# Nanobody variants against a bacterial GATA-type domain-containing protein

An aspartate on one of the target's helices sits where the nanobody's CDR1 and CDR3 loops meet. The target is a bacterial GATA-type domain-containing protein, or possibly one domain of it. All structures and binding outcomes here are computational estimates, and none has been measured.

Target sequence: MGHNDHMEDDGFNDFLQEVLNGESLEKATEGITKLVIDKGVNSLSEKQRYVFKRDVLDVYTIDGCTRCESPVPWSEMYAATDNGGLCNYCWHMSEKIKHE

Starting nanobody: QVQLQESGGGLVQAGGSLRLSCAASGRTFSRSTRGWYRQAPGKEREFVATIVGETLTMYADSVKGRFTISRDNAKNTVYLQMNSLKPEDTAVYYCAAVVRDDSVPPGYGRKKTYYWGQGTQVTVSS

Numbering is sequential along each chain and follows no antibody scheme. That aspartate is target Asp58. Nearby, CDR2 covers target Phe12, Val41, Phe52, Leu57 and Trp74, while CDR1 runs along the target loop around Asp63. Each round mutates the current lead, the best nanobody so far, beginning with the starting design.

## The helical face

What do the CDR3 mutations Y108A and K112Q do together?

The variant is predicted to bind more tightly and becomes the current lead. Binder Gln112 gives up lysine's salt bridge to target Asp55, but still hydrogen-bonds to the backbone of target Arg54 and rests against Asp58. Binder position 108 makes no lasting contact before or after, and the contacts do not clearly explain the gain.

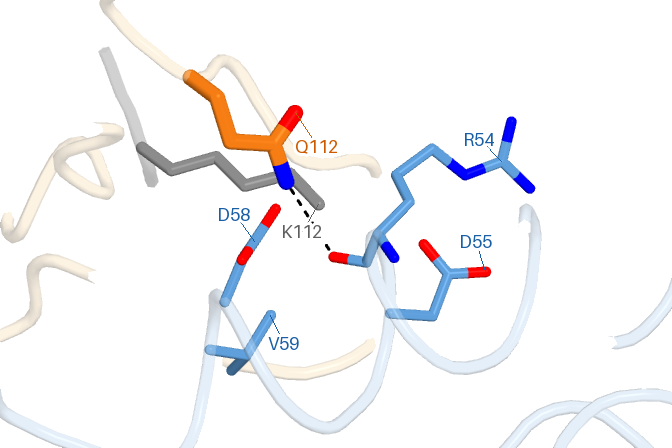
K112Q beside target Arg54, Asp55, Asp58 and Val59, with the old side chain gray, the new one orange and target residues blue. Only one of the repeated predictions is pictured each time, with dashes for its possible hydrogen bonds; the description keeps to bonds found in a majority of the models.

How does T50Q in CDR2 fare with G107F in CDR3?

Predicted binding is weaker, so the current lead stays. Binder Thr50 leans on target Lys53, which Gln50 hardly reaches, and binder Phe107 only grazes target Asp58 and Val59. The nanobody shifts, gaining hydrogen bonds to target Asn42 but losing those from binder Thr33 to target Asp58 and binder Tyr37 to target Lys53. Either larger side chain could cause the move.

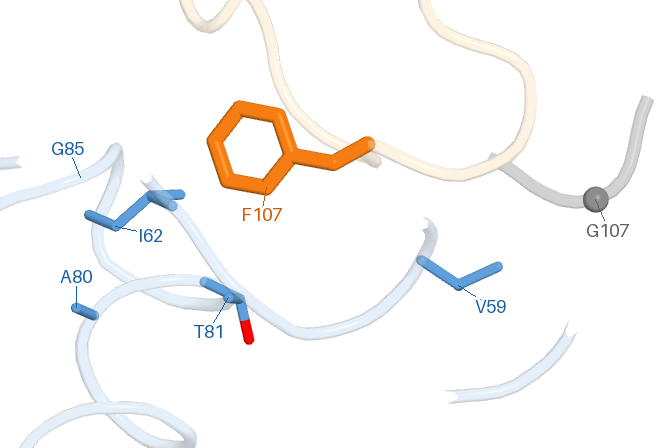
G107F near target Val59, Ile62, Ala80, Thr81 and Gly85, with the old binder laid onto the new pose.

What follows from R31K in CDR1 plus M58F in CDR2?

This pair is predicted to bind far more weakly and is dropped. Binder position 31 only skims the target either way. Binder Phe58 keeps methionine's contacts with target Val41, Phe52, Lys53 and Leu57 but loses Arg49, and binder Thr55 loses its hydrogen bonds to target Asp10 and Trp74. A rigid ring may fit less well than flexible methionine, though this round cannot separate the mutations.

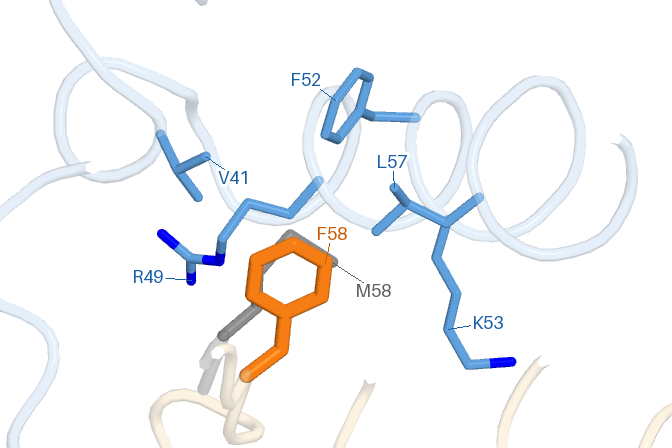
M58F among target Val41, Arg49, Phe52, Lys53 and Leu57.

## CDR3 and the middle of the site

What happens when R100L and D102L replace two charges in CDR3?

The nanobody is predicted to bind more tightly, and both mutations join the current lead. Binder Arg100 only brushes the target, and Asp102 has no stable partner. In their place, Leu100 lies against target Val59 and Leu102 against target Ile62 and Gly84. The pair probably helps by burying nonpolar surface that charged side chains suit poorly.

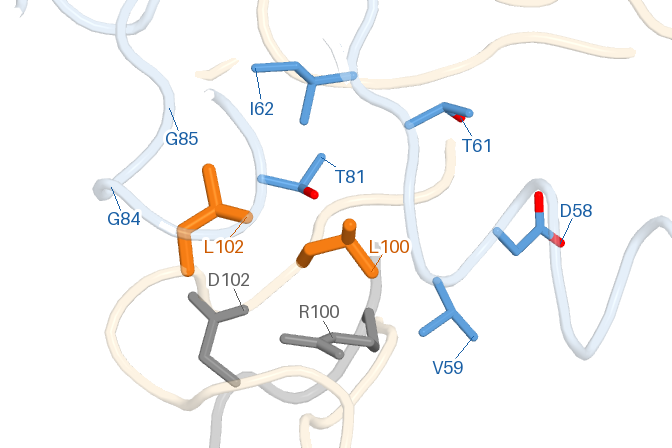
R100L and D102L with target Asp58, Val59, Thr61, Ile62, Thr81, Gly84 and Gly85.

Does shortening a CDR3 amide with Q112N matter?

Yes, the variant is predicted to bind more weakly, so glutamine stays. Binder Gln112 reaches the backbone of target Arg54 while lying against Asp58. Asn112 loses both contacts and bonds to the Asp58 backbone instead. It seems too short to span a distance that both glutamine and lysine cover.

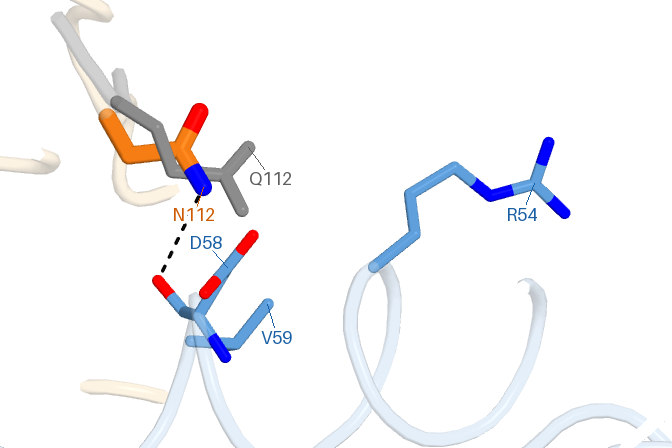
Q112N with target Arg54, Asp58 and Val59.

How do S32E in CDR1 and V98T in CDR3 compare with the current lead?

Together they weaken predicted binding and are set aside. Binder position 32 remains at the fringe of target Asp63, and position 98 still touches target Asp58. The contacts reveal little, though placing an acid near Asp63 or making a packed position polar could each carry a cost.

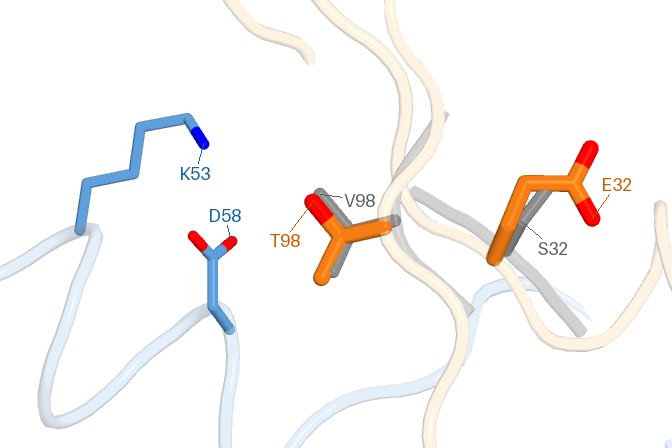
V98T and S32E, with target Lys53 and Asp58 drawn.

What does I51R do in CDR2?

Predicted binding is about the same, and the current lead is retained. Binder Ile51 scarcely meets target Asp63, and Arg51 finds no steady partner. Some neighboring contacts rearrange, but this side chain appears to contribute little directly.

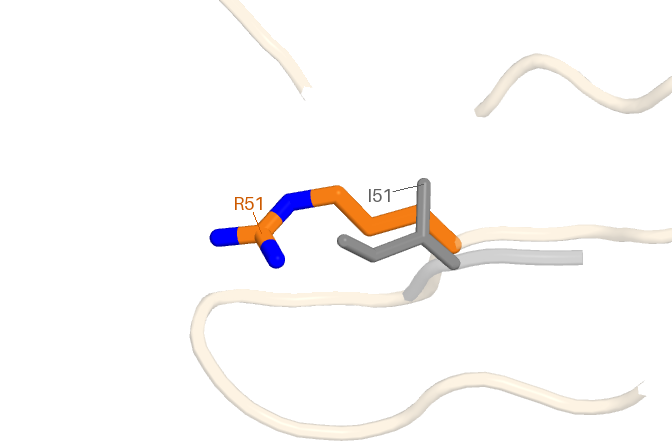
I51R, with no target residue close enough to be drawn.

What is the effect of L102N in CDR3?

The variant is predicted to bind far more weakly and is discarded. Binder Asn102 still touches target Gly84 but loses leucine's contact with Ile62, and CDR1 loses contacts with target Gly64 and Thr66. Asparagine is close to leucine in size but polar, like the original aspartate, which suggests that nonpolar cover for Ile62 is what matters.

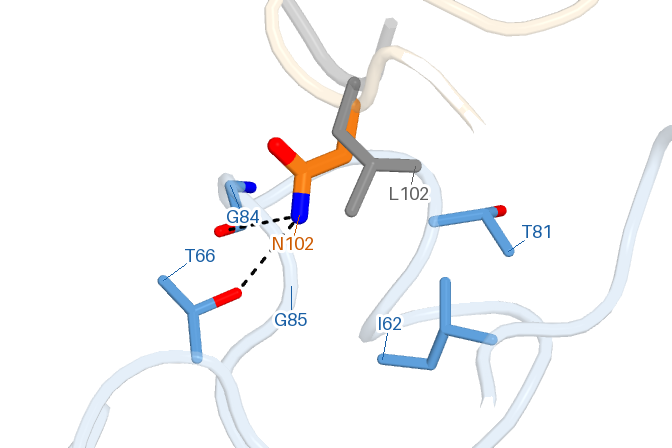
L102N near target Ile62, Thr66, Thr81, Gly84 and Gly85.

## CDR2 and its neighbors

How does the nanobody respond to R34Y in CDR1 and L56W in CDR2?

It is predicted to bind more weakly, so neither is kept. Binder Tyr34 cannot maintain arginine's salt bridge to target Asp63. Binder Trp56 retains leucine's target partners and adds Asn4, but binder Val52 and Met58 come away from target Leu57. The lost charge pair, crowding by the large ring, or both may be responsible.

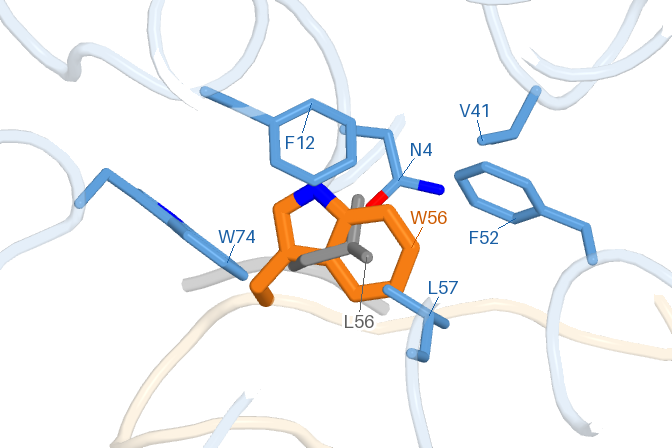
L56W among target Asn4, Phe12, Val41, Phe52, Leu57 and Trp74.

What about E54S in CDR2 combined with R110N in CDR3?

Modelled binding weakens, and the current lead stands. Binder Glu54 rests on target Pro73, whereas Ser54 only grazes Pro71. Binder Arg110 hydrogen-bonds to the backbones of target Val59 and Thr81, while Asn110 holds nothing steadily, and binder Gln112 also loses its contacts. Both replacements may simply lack reach.

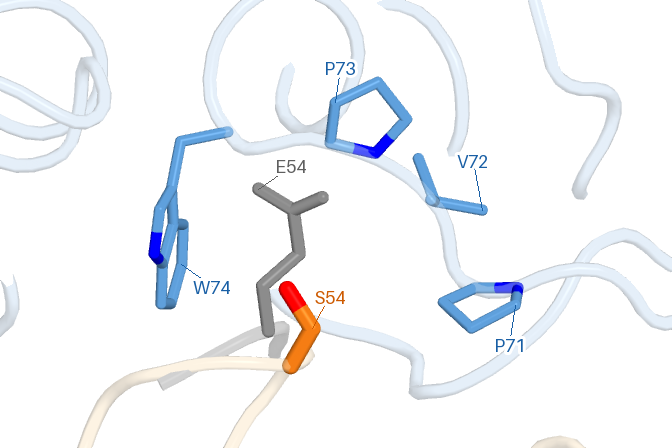
E54S beside target Pro71, Val72, Pro73 and Trp74.

Where do T33R in CDR1 and T55L in CDR2 leave the design?

It is predicted to bind far more weakly, and the pair is rejected. Binder Thr33 makes only glancing contact, whereas Arg33 forms salt bridges with target Asp58 and Asp63 and hydrogen bonds with Leu57 and Thr61. Binder position 55 trades a light touch on target Trp74 for contact with Met7. Meanwhile, binder Ser30 loses its backbone bond to target Gly64, and binder Val52 leaves target Leu57. Accommodating a bulky charge may cost more than its bonds return, though T55L could also be responsible.

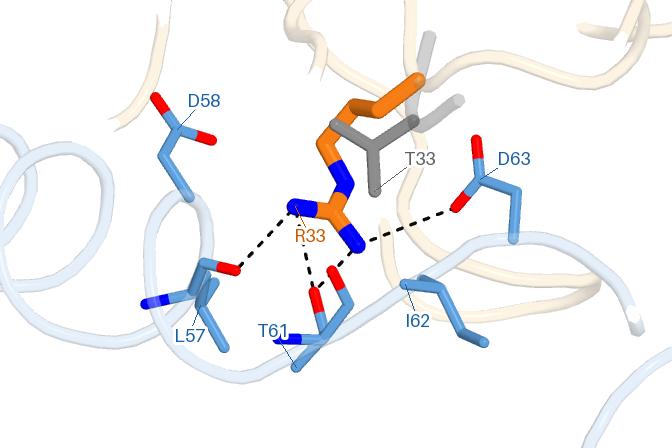
T33R with target Leu57, Asp58, Thr61, Ile62 and Asp63.

## The target stretch from Asp58 to Thr66

What does R31K in CDR1 do alone?

Predicted binding is essentially unchanged, so arginine remains. Either long, basic binder side chain lies against target Thr66. This points to M58F as the likelier cause of the earlier large loss, although the current lead has changed since that round.

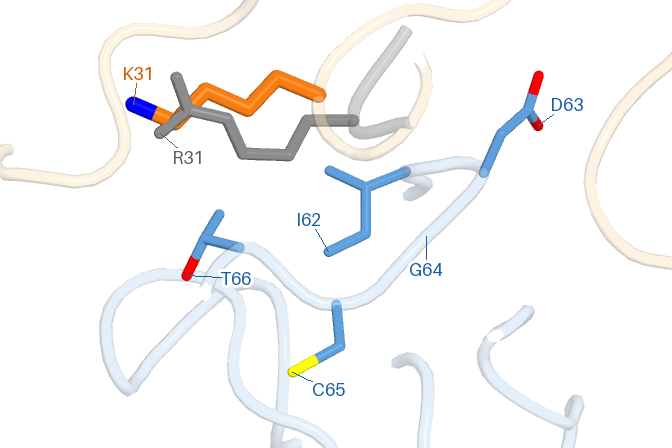
R31K along target Ile62, Asp63, Gly64, Cys65 and Thr66.

How does V98I, one added carbon in CDR3, turn out?

The variant is predicted to bind more weakly and is not kept. Binder Ile98 touches target Asp58 as valine does, but binder Gln112 no longer rests on that aspartate. Space around Asp58 seems limited enough that a slightly larger side chain displaces a neighbor.

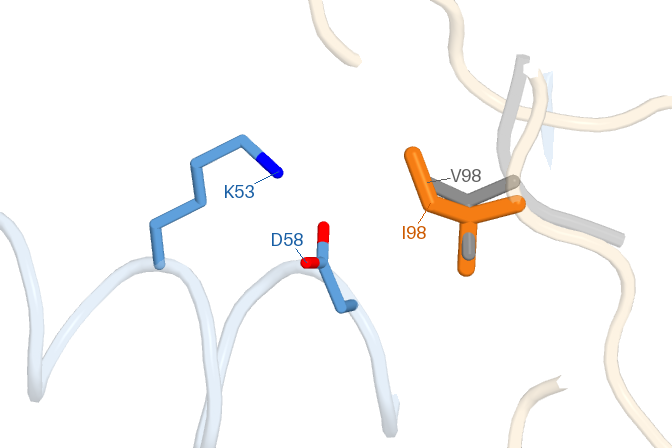
V98I beside target Lys53 and Asp58.

What comes of E54D in CDR2 with L100V in CDR3?

Weaker binding is predicted, leaving the current lead in place. Binder Asp54 loses glutamate's contact with target Pro73 and hardly reaches Pro71, while binder Val100 still meets target Val59. Both rounds that shorten Glu54 fare worse, which hints that length helps there, but neither isolates it.

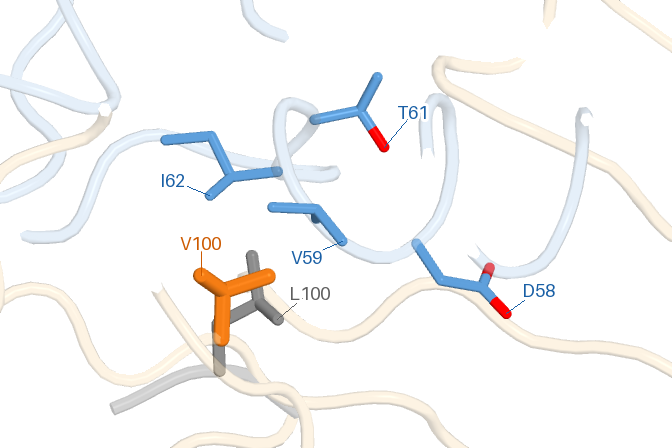
L100V with target Asp58, Val59, Thr61 and Ile62.

How do P106H and Y114K, both in CDR3, affect binding?

The prediction hardly moves, and neither is adopted. Binder His106 keeps proline's contact with target Tyr60 and adds hydrogen bonds to target Glu23, Thr81 and Asp82. Binder Lys114 loses tyrosine's hydrogen bond to target Asp58 and brings a positive charge near target Lys53. A gain and a loss may cancel.

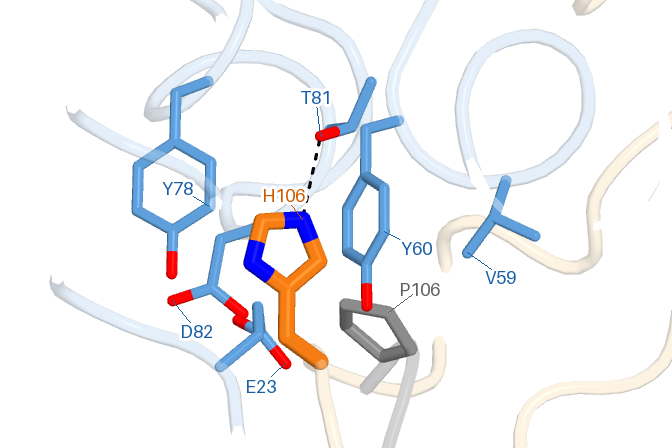
P106H among target Glu23, Val59, Tyr60, Tyr78, Thr81 and Asp82.

## CDR1 and the rim of the site

What does R31I do in CDR1?

This variant is predicted to bind more tightly and becomes the current lead. Binder Arg31 lies on target Thr66, whereas Ile31 sits against target Asp63 and pairs with it backbone to backbone. Binder Ser30 loses its bond to target Gly64, but binder Ser32 gains hydrogen bonds to the backbones of target Leu57, Asp58 and Thr61. Isoleucine probably helps by reseating the loop.

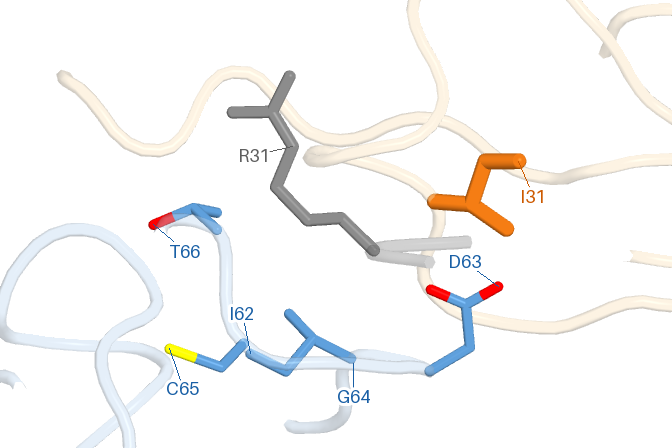
R31I along target Ile62, Asp63, Gly64, Cys65 and Thr66.

What if CDR1 takes I31V and S32R together?

The result is predicted to bind more weakly, so the current lead holds. Binder Val31 meets target Ile62 and Thr66 instead of Asp63. Binder Arg32 keeps the backbone pairing with target Asp63 but loses serine's other hydrogen bonds, and binder Thr33 leaves target Leu57 and Asp58. Arginine may be too large for serine's niche, though valine could contribute.

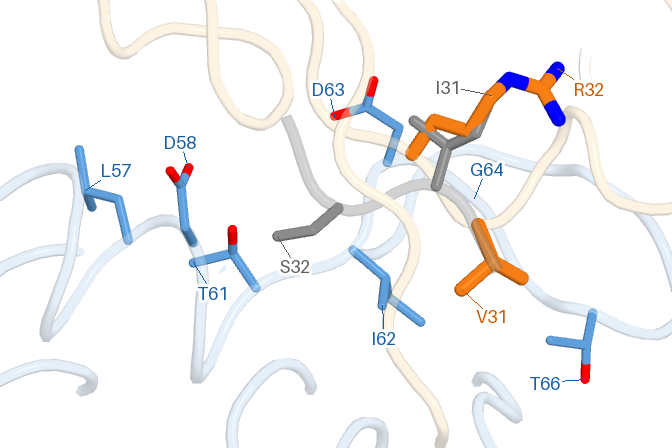
S32R and I31V with target Leu57, Asp58, Thr61, Ile62, Asp63, Gly64 and Thr66.

Does removing a methyl group from CDR2 with T55S matter?

Predicted binding stays about level, and threonine is retained. Binder Ser55 keeps the hydrogen bond to target Asp10 and loses the one to Trp74, which suggests that the latter is dispensable here.

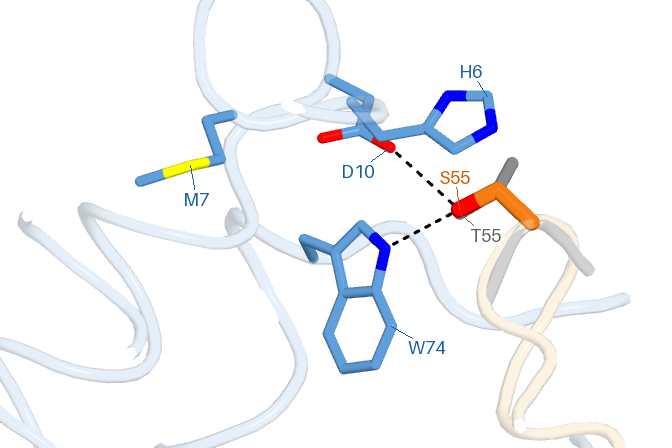
T55S near target His6, Met7, Asp10 and Trp74.

How does F29L in CDR1 fare?

It is predicted to bind about as tightly as the current lead and is not carried forward. Binder Phe29 has no persistent target contact, and Leu29 only brushes target Thr66, as expected of a peripheral position.

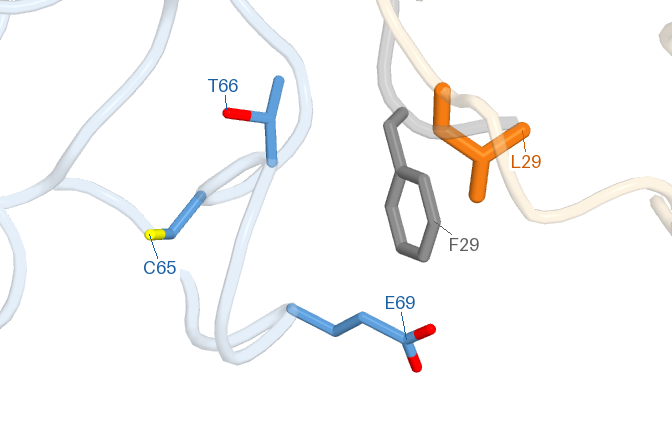
F29L near target Cys65, Thr66 and Glu69.

## The whole interface

The best design carries R31I, R100L, D102L, Y108A and K112Q. It is predicted to bind far more tightly than the start, and its interface is modelled with confidence.

Final nanobody: QVQLQESGGGLVQAGGSLRLSCAASGRTFSISTRGWYRQAPGKEREFVATIVGETLTMYADSVKGRFTISRDNAKNTVYLQMNSLKPEDTAVYYCAAVVLDLSVPPGAGRKQTYYWGQGTQVTVSS

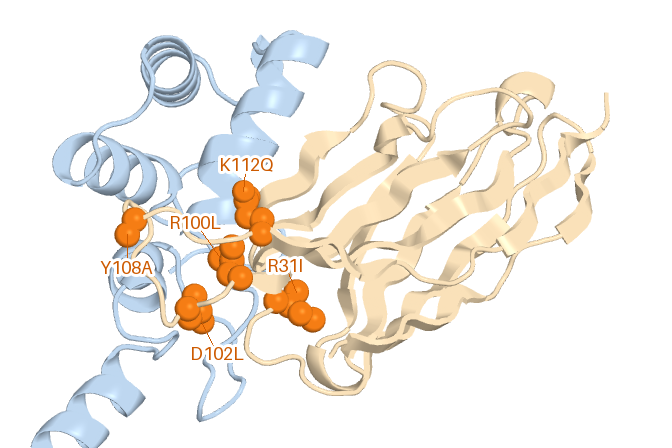
The final complex, with the target pale blue, the binder pale orange and side chains that differ from the start as orange spheres.

The predictions favor nonpolar cover on two patches. In CDR3, leucines at 100 and 102 meet target Val59 and Ile62, with the clearest evidence for Leu102. In CDR2, Val52, Leu56 and Met58 gather around target Leu57. Variants with aromatic rings at 56 or 58 fare worse, although each also carries another mutation.

Around target Asp58 and Asp63, the predictions favor closely fitting, uncharged binder side chains: isoleucine at 31, small hydroxyl residues at 32 and 33, valine at 98 and glutamine at 112. Binder Tyr114 adds a hydrogen bond to Asp58, framework Arg71 pairs with Asp63, and binder Arg110 reaches the target backbone. Binder positions 29, 51 and 55 tolerate the single mutations tried.

For tight predicted binding, avoid a polar residue at binder position 102, a shorter amide at 112 and extra bulk at 98. The paired mutations also argue, less directly, against long charged side chains at 32 or 33, even where they form salt bridges.